User: The target is phosphoribosylglycinamide formyltransferase: MFNKNKKRIAVLVSGGGSNLQSIINNIEQGNLNCEISYVIADRECYGLERAEKHGIKNVLLDRKVLKEKLSDEISDILENDDKKTDYIVLAGYLSILSPEFIKKWSRKIINIHPSLLPKFGGKGMYGMNVHRAVIEAKETESGCTIHFVDTGVDTGEVILQMKVPVLSDDTPEILQKRVLEKEHVLLIEGIKKLLGK

The starting nanobody, numbered sequentially along its chain, is: QVQLQESGGGLVQAGGSLRLSCAASGTLFNVIFTGWYRQAPGKERELVAGIFKDGDTNYADSVKGRFTISRDNAKNTVYLQMNSLKPEDTAVYYCAVYMRIISVRGSGKMYWGQGTQVTVSS

A model of the two together, with the target as the first chain:
């Protein structure tokens, strides 16, 4: 089936890529009407292997080599393809996008964060650090947030949030797993909203 | 398919100069970065100087003001001018090129030369 009007998203990863896998599964099941133009990683990670197994173009751009030029090379890849990428999804991507990149892709980059932003966002708040901080603060709720990316760290306009209870006997690992289940669902809804569906 | 030929190493007295050359041949696609790295005995390999495809350069703090990287695109050659050499600059110097491989997986890959010895005596 040929579909010239199908929107294309690039997915940026740095790790295991379970959110990437949720996107892939929903595309293959017909629940998400877009295609992945590229999976781009800033380091060796399992997310690249997920893309490879599904026949999706994937690119490793070593952050230690490229440093401040990493965003420029991402831009080069996306802009020099005859098939346009419409949106960018950060799914566990840990490198900083340059201000020039963000301006160029204004309101076209979304991120998913494993907290109820603005709580537990900002510098150092990634991965297990978030869940550990939530538990140490004795919060009764956590969750995940989809937001537009701006030049701040986790400060862009919120698009969607989903709450998750924090239970009295939670470990950071147990909480992370509960939040991650909601991330997988929320990310699909966030992408649908971005696509206008 | 990429071959890097280093030259210009050798023995030099402290305060002296050397110019390293790295001539690249073979199939060169989308070269993003070319760099000089060095490794002294018992130490990790470290970036000394690099040049990106847009011409921007970077340098290790220990060599700033003494070393200069430059590129001759017509000859596919990158140079490292090393001035005011110190005994701590003694190392094997490696040329490396970072470029994308054309495939379904368009990943960047680093290609390395064999290295050239630089020895700075006091």
């Amino acid at each position: 089936m040929f579909n010239k009007n199908k929107k294309r998203i690039a997915v940026l990863v740095s790790g295991g890529g379970s959110n990437l896998q949720s996107i892939i599964n929903n595309i293959e099941q017909g629940n998400l009407n877009c295609e992945i133009s590229y999976v781009i990683a800033d380091r060796e990670c399992y997310g690249l292997e997920r893309a490879e197994k599904h026949g999706i173009k994937n690119v490793l751009l070593d952050r230690k080599v490229l440093k401040e030029k990493l965003s420029d090379e991402i831009s080069d890849i996306l802009e020099n393809d005859d098939k346009k990428t419409d949106y960018i999804v950060l799914a566990g991507y840990l490198s900083i996008l340059s201000p020039e990149f963000i301006k160029k892709w204004s309101r076209k980059i979304i991120n998913i964060h494993p907290s109820l932003l603005p709580k537990f966002g900002g510098k150092g708040m990634y991965g297990m650090n978030v869940h550990r901080a939530v538990i140490e603060a004795k919060e009764t709720e956590s969750g995940c947030t989809i937001h537009f990316v701006d030049t701040g760290v986790d400060t862009g306009e919120v698009i969607l949030q989903m709450k998750v209870p924090v239970l009295s006997d939670d470990t950071p690992e147990i909480l992370q797993k509960r939040v991650l289940e909601k991330e997988h669902v929320l990310l699909i809804e966030g992408i649908k909203k971005l696509l206008g569906k | 398919q990429v071959q890097l030929q280093e030259s210009g190493g050798g023995l030099v007295q402290a305060g002296g100069s050397l110019r390293l050359s790295c001539a690249a041949s073979g199939t060169l696609f989308n070269v993003i970065f070319t760099g000089w790295y060095r490794q002294a005995p018992g130490k990790e390999r470290e970036l000394v100087a690099g040049i990106f495809k847009d011409g921007d350069t970077n340098y290790a703090d220990s060599v700033k003001g003494r070393f200069t990287i430059s590129r001759d695109n017509a000859k596919n050659t990158v140079y490292l001018q090393m001035n005011s050499l110190k005994p701590e600059d003694t190392a094997v110097y490696y040329c490396a090129v970072y470029m994308r491989i054309i495939s379904v997986r368009g990943s960047g890959k680093m290609y390395w030369g064999q290295g050239t010895q630089v020895t700075v005596s006091s």

Model: All structures and changes in binding here come from computation, not measurement.

User: Would a variant with R to S at position 100 and G to R at position 108, both in CDR3, bind better than the start?

Model: Probably not; it is predicted to fall far short. Originally, R100 forms a salt bridge with target E73 and rests against I77, while G108 pairs backbone to backbone with target L60. The variant has no reliable pose, and neither edit can be blamed alone.

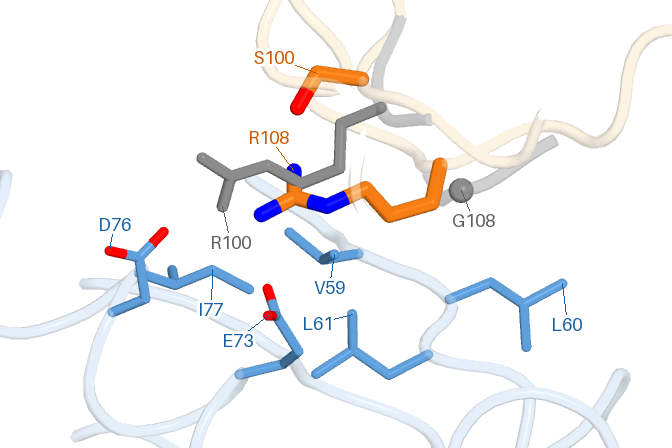
Edits R100S and G108R near target L60, E73 and I77, with old side chains gray, new ones orange and target residues blue. Dashes in these pictures mark polar contacts in a single prediction; the discussion ignores those that don't recur across predictions.

User: What does S to M at position 107 do to affinity?

Model: It lowers predicted affinity. In CDR3, S107 lies against target L60 and hydrogen-bonds to its backbone, whereas methionine only grazes it. A small polar residue seems better suited to this strand edge.

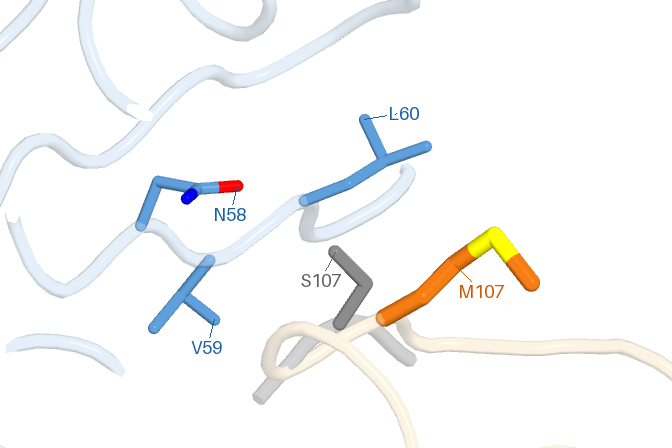
S107M beside target N58, V59 and L60.

User: Is V to P at position 104 beneficial?

Model: No, it is predicted to be inconsequential. Both residues merely brush the target around K57 and N58, so this CDR3 side chain probably contributes little, although binder S107 loses its hold on L60.

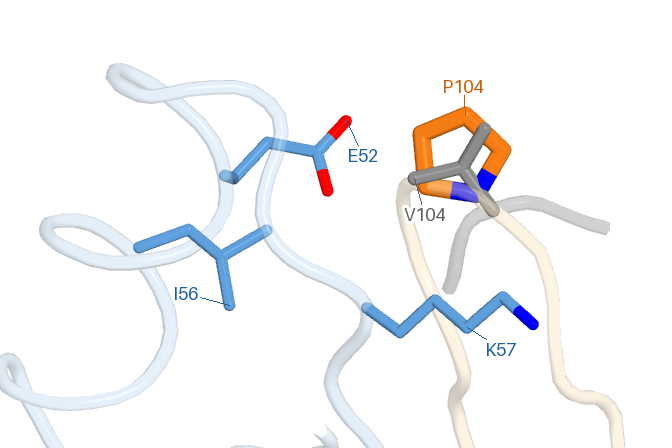
V104P near target E52, I56 and K57.

User: Would I to L at position 32 in CDR1, with K to R at position 53 in CDR2, beat the starting design?

Model: Most likely, yes, and this variant becomes the current lead. L32 still sits against target L66 and E73, and R53 keeps the salt bridges to E73 and D76, while binder R100 loses its own to E73. Leucine may fit better, or arginine may span the two acids more easily, but the contacts don't separate these possibilities.

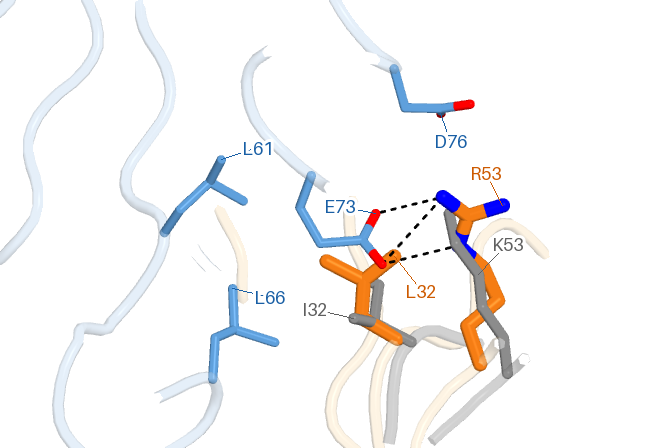
I32L and K53R with target L61, L66, E73 and D76.

User: How does D to W at position 56 affect affinity?

Model: Predicted affinity holds steady. In CDR2, D56 both touches target K69 and pairs with its charge. Tryptophan keeps only the packing, which may make up for the lost salt bridge.

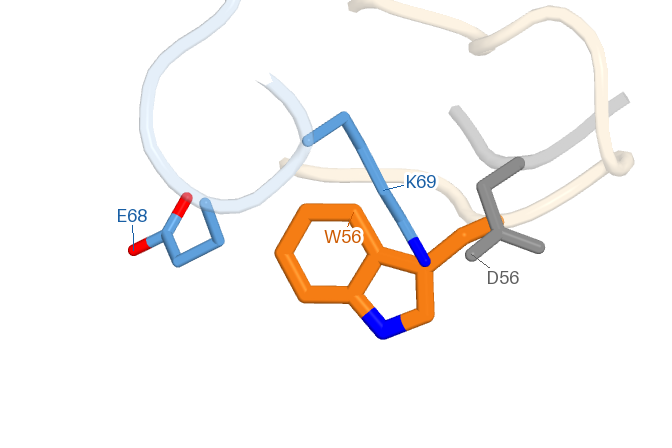
D56W beside target E68 and K69.

User: Do G to K at position 106 and S to I at position 107 help?

Model: No, together they are predicted to be detrimental. Where glycine only skims the target, K106 reaches E44, L48, E52 and N58, and binder R100 regains its bridge to E73. But I107 makes no lasting contact, and both it and binder G108 lose hydrogen bonds to target L60. Loosening that strand edge may outweigh the gains.

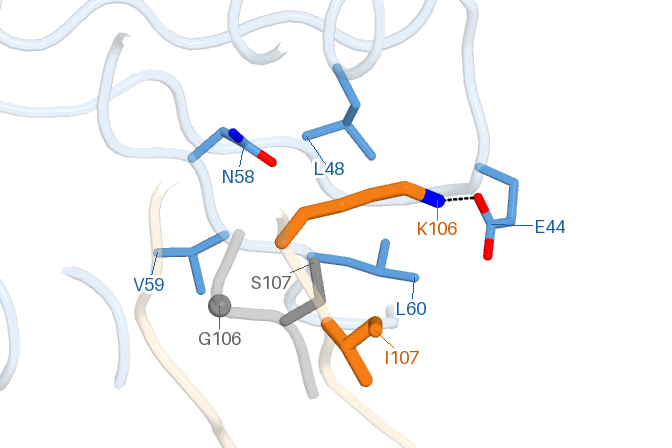
G106K and S107I near target E44, L48, N58 and L60.

User: Would F to E at position 52, in CDR2, outdo the current lead?

Model: Probably not; modelled binding is far weaker. F52 lies against target L66 and K69. Glutamate touches only K69, without forming a salt bridge, and binder R100 loses the one it makes with D76 in the current lead. The site appears to need the ring more than an opposite charge.

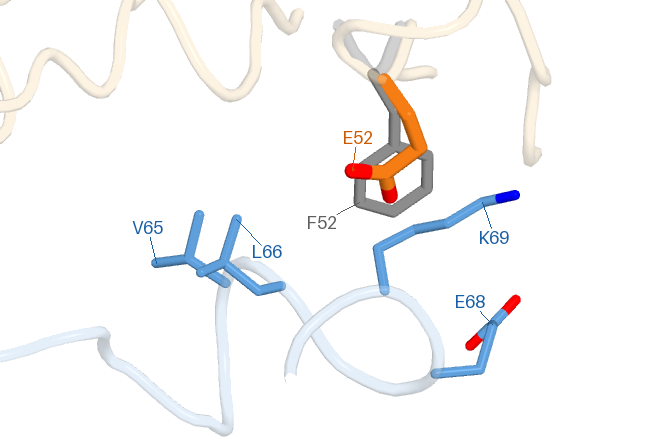
F52E beside target V65, L66 and K69.

User: What do F to G at position 33 and S to D at position 103 do to affinity?

Model: They sharply lower predicted affinity, and no dependable pose emerges. F33 in CDR1 normally covers target V65, while S103 in CDR3 hardly reaches K57 and N58. Removing the ring is a plausible cause, but the aspartate could also contribute.

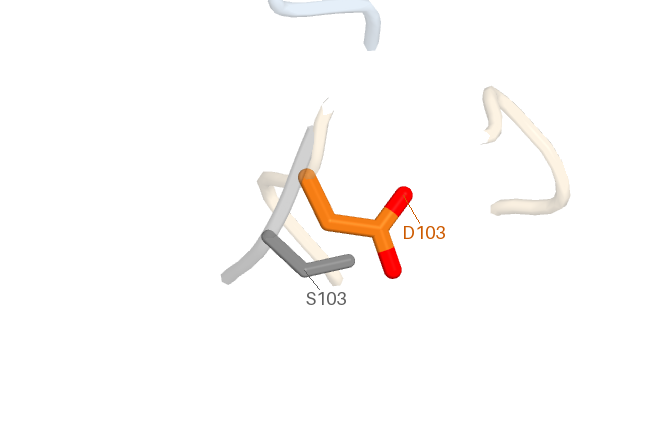
S103D, with no target residue close enough to draw.

User: Is D to S at position 54 an advantage?

Model: No, it makes little predicted difference. D54 in CDR2 forms a salt bridge with target K69 but also sits near the like-charged D72. Serine gives up both attraction and repulsion, which may roughly cancel.

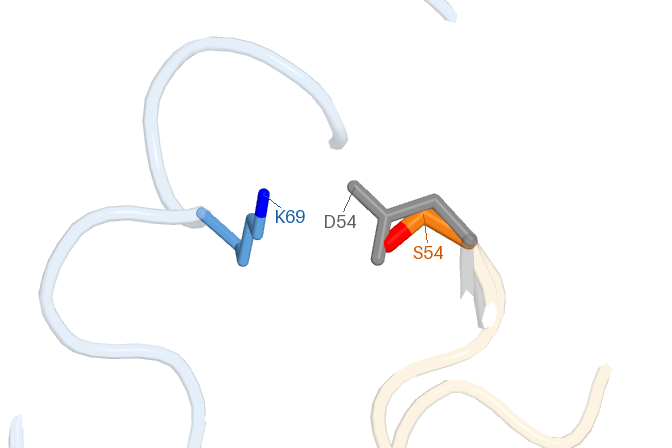
D54S beside target K69.

User: Would Y to R at position 98, in CDR3, bind better?

Model: Probably not; it is expected to fall far behind. Y98 hydrogen-bonds to the backbone of target L60 and D62 and nestles against D62, V65 and L66. Arginine yields no trustworthy pose, perhaps because a flexible, charged chain suits this partly hydrophobic site poorly.

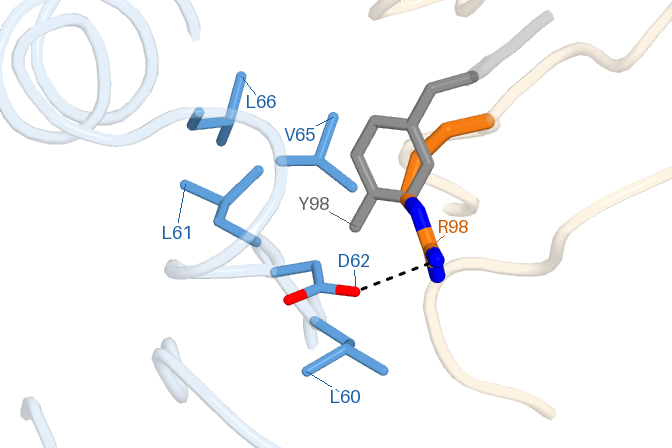
Y98R among target L60, D62, V65 and L66.

User: How does Y to I at position 98 change affinity?

Model: Predicted affinity drops steeply. Isoleucine retains only the contact with target V65 and has no hydroxyl for the backbone bonds. Binder G108 and M110 also let go of L60 and V65, respectively. Hydrophobicity alone seems insufficient.

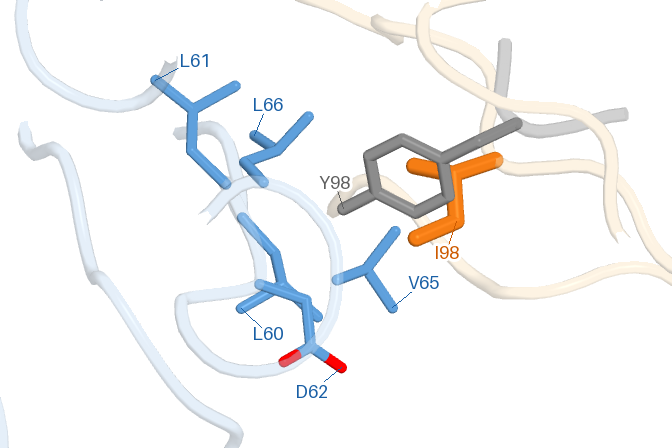
Y98I among target L60, D62, V65 and L66.

User: Is Y to K at position 98 beneficial?

Model: No, it is predicted to be highly detrimental, with no credible pose. Like arginine and isoleucine, lysine lacks tyrosine's combination of a flat ring and a hydroxyl, which this site appears to require.

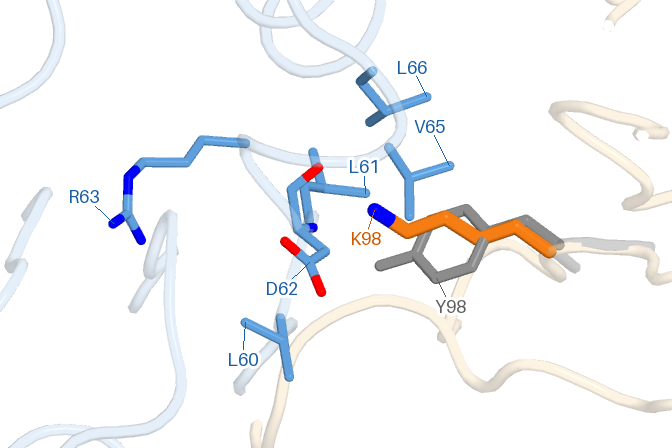
Y98K laid onto the earlier design's pose, near target L60, D62, V65 and L66.

User: Would N to D at the binder's position 58 beat the current lead?

Model: Most likely, yes, so it joins L32 and R53 in the current lead. This CDR2 asparagine scarcely meets target K67, whereas aspartate forms a salt bridge with it. Adding a complementary charge with almost no change in size probably explains the gain.

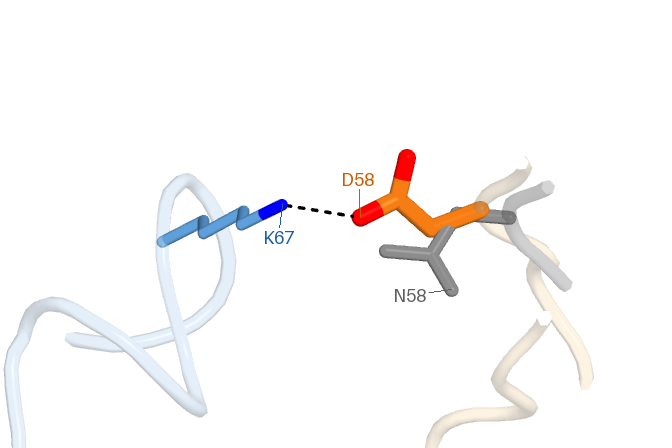
Binder N58D beside target K67.

User: What does F to M at position 52 do to affinity?

Model: It greatly lowers predicted affinity. Methionine still touches target L66 and K69, and binder Y98 even gains a bond to the L60 backbone, so the contacts don't explain the drop. The rigid ring may simply fill the space better.

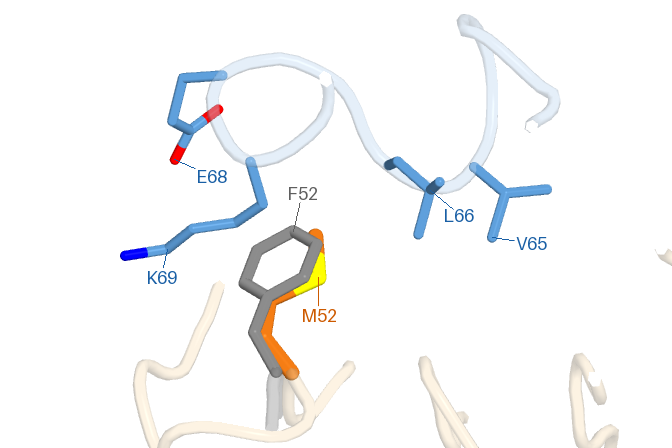
F52M beside target V65, L66 and K69.

User: Does F to S at position 29, in CDR1, help?

Model: Yes, it is predicted to be beneficial, and the current lead takes it on. Neither residue makes sustained contact with the target, so any effect is presumably indirect. Binder R53 settles against target D76, I102 against V59, and Y98 bonds to the L60 backbone. Meanwhile, binder R100 loses contact with L61, and S107 and G108 loosen from L60. These shifts give no clear cause.

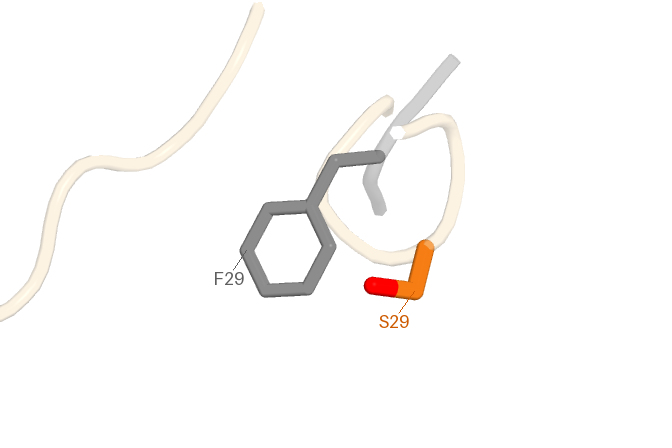
F29S, with no target residue close enough to draw.

User: Would F to H at position 52 with G to T at position 106 bind better?

Model: Probably not; the pair is predicted to be far weaker. H52 still touches target L66 and K69, and T106 keeps a bond to N58 while adding contacts with V59 and L60. However, binder D58 loses its bridge to target K67, and Y98 its bond to L60. Trouble at position 52 would fit the other replacements there, though threonine may share responsibility.

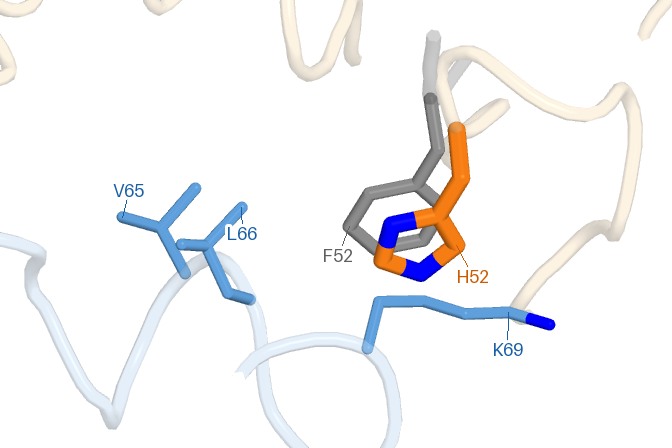
F52H beside target V65, L66 and K69.

User: How do R to D at position 100 and G to R at position 108 affect affinity?

Model: Predicted affinity falls sharply. R100 bridges to target D76 and leans on I77, but aspartate holds neither, plausibly repelled by the acidic helix. R108 reaches target L61, yet binder S103 and G106 lose their hydrogen bonds to target N58. Both variants that replace R100 also carry R108, so the effects remain entangled.

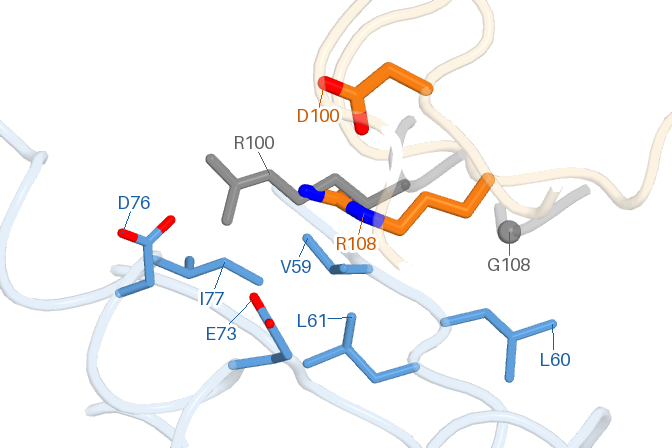
R100D and G108R near target L61, D76 and I77.

User: Are L to F at position 32 and R to G at position 53 beneficial?

Model: No, they are predicted to be very detrimental, and the pose becomes uncertain. Glycine cannot supply R53's salt bridges to target E73 and D76, and phenylalanine may crowd the space L32 occupies by L66. Either could be responsible.

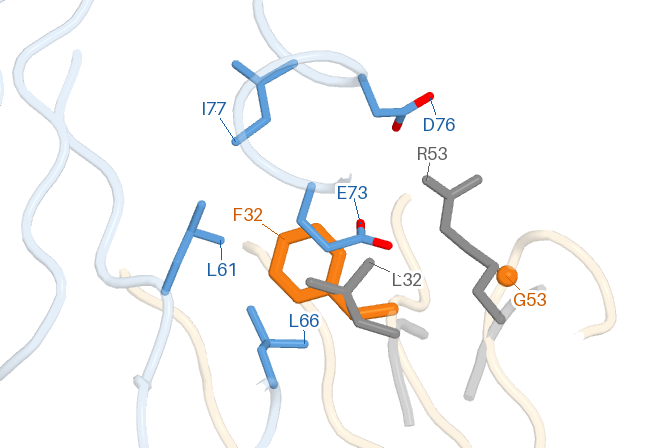
L32F and R53G near target L66, E73 and D76.

User: Which design is best overall, and what does this target want?

Model: The best carries S29, L32, R53 and D58, and is predicted, with a confident pose, to bind far better than the start: QVQLQESGGGLVQAGGSLRLSCAASGTLSNVLFTGWYRQAPGKERELVAGIFRDGDTDYADSVKGRFTISRDNAKNTVYLQMNSLKPEDTAVYYCAVYMRIISVRGSGKMYWGQGTQVTVSS

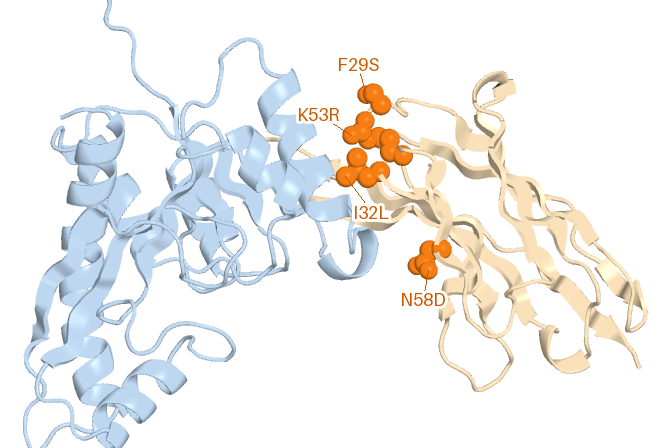
The final complex, with target pale blue, binder pale orange and changed side chains as orange spheres.

The predictions favor aromatic cover around target V65 and L66, most clearly from binder F52 and Y98, whose hydroxyl can also reach the backbone. L32 and F33 complete that patch. They favor complementary charges, with binder R53 and R100 facing target E73 and D76, and D58 facing K67, although the evidence for positions 32, 33, 53 and 100 comes only from paired edits.

Along target N58 to L60, they favor CDR3 hydrogen bonding, with a small serine at binder position 107. Serine also does better than phenylalanine at 29, while 54, 56 and 104 tolerate the replacements tried. Avoid replacing F52 or Y98, adding bulk at 107, or removing the positive charges that face the acidic helix.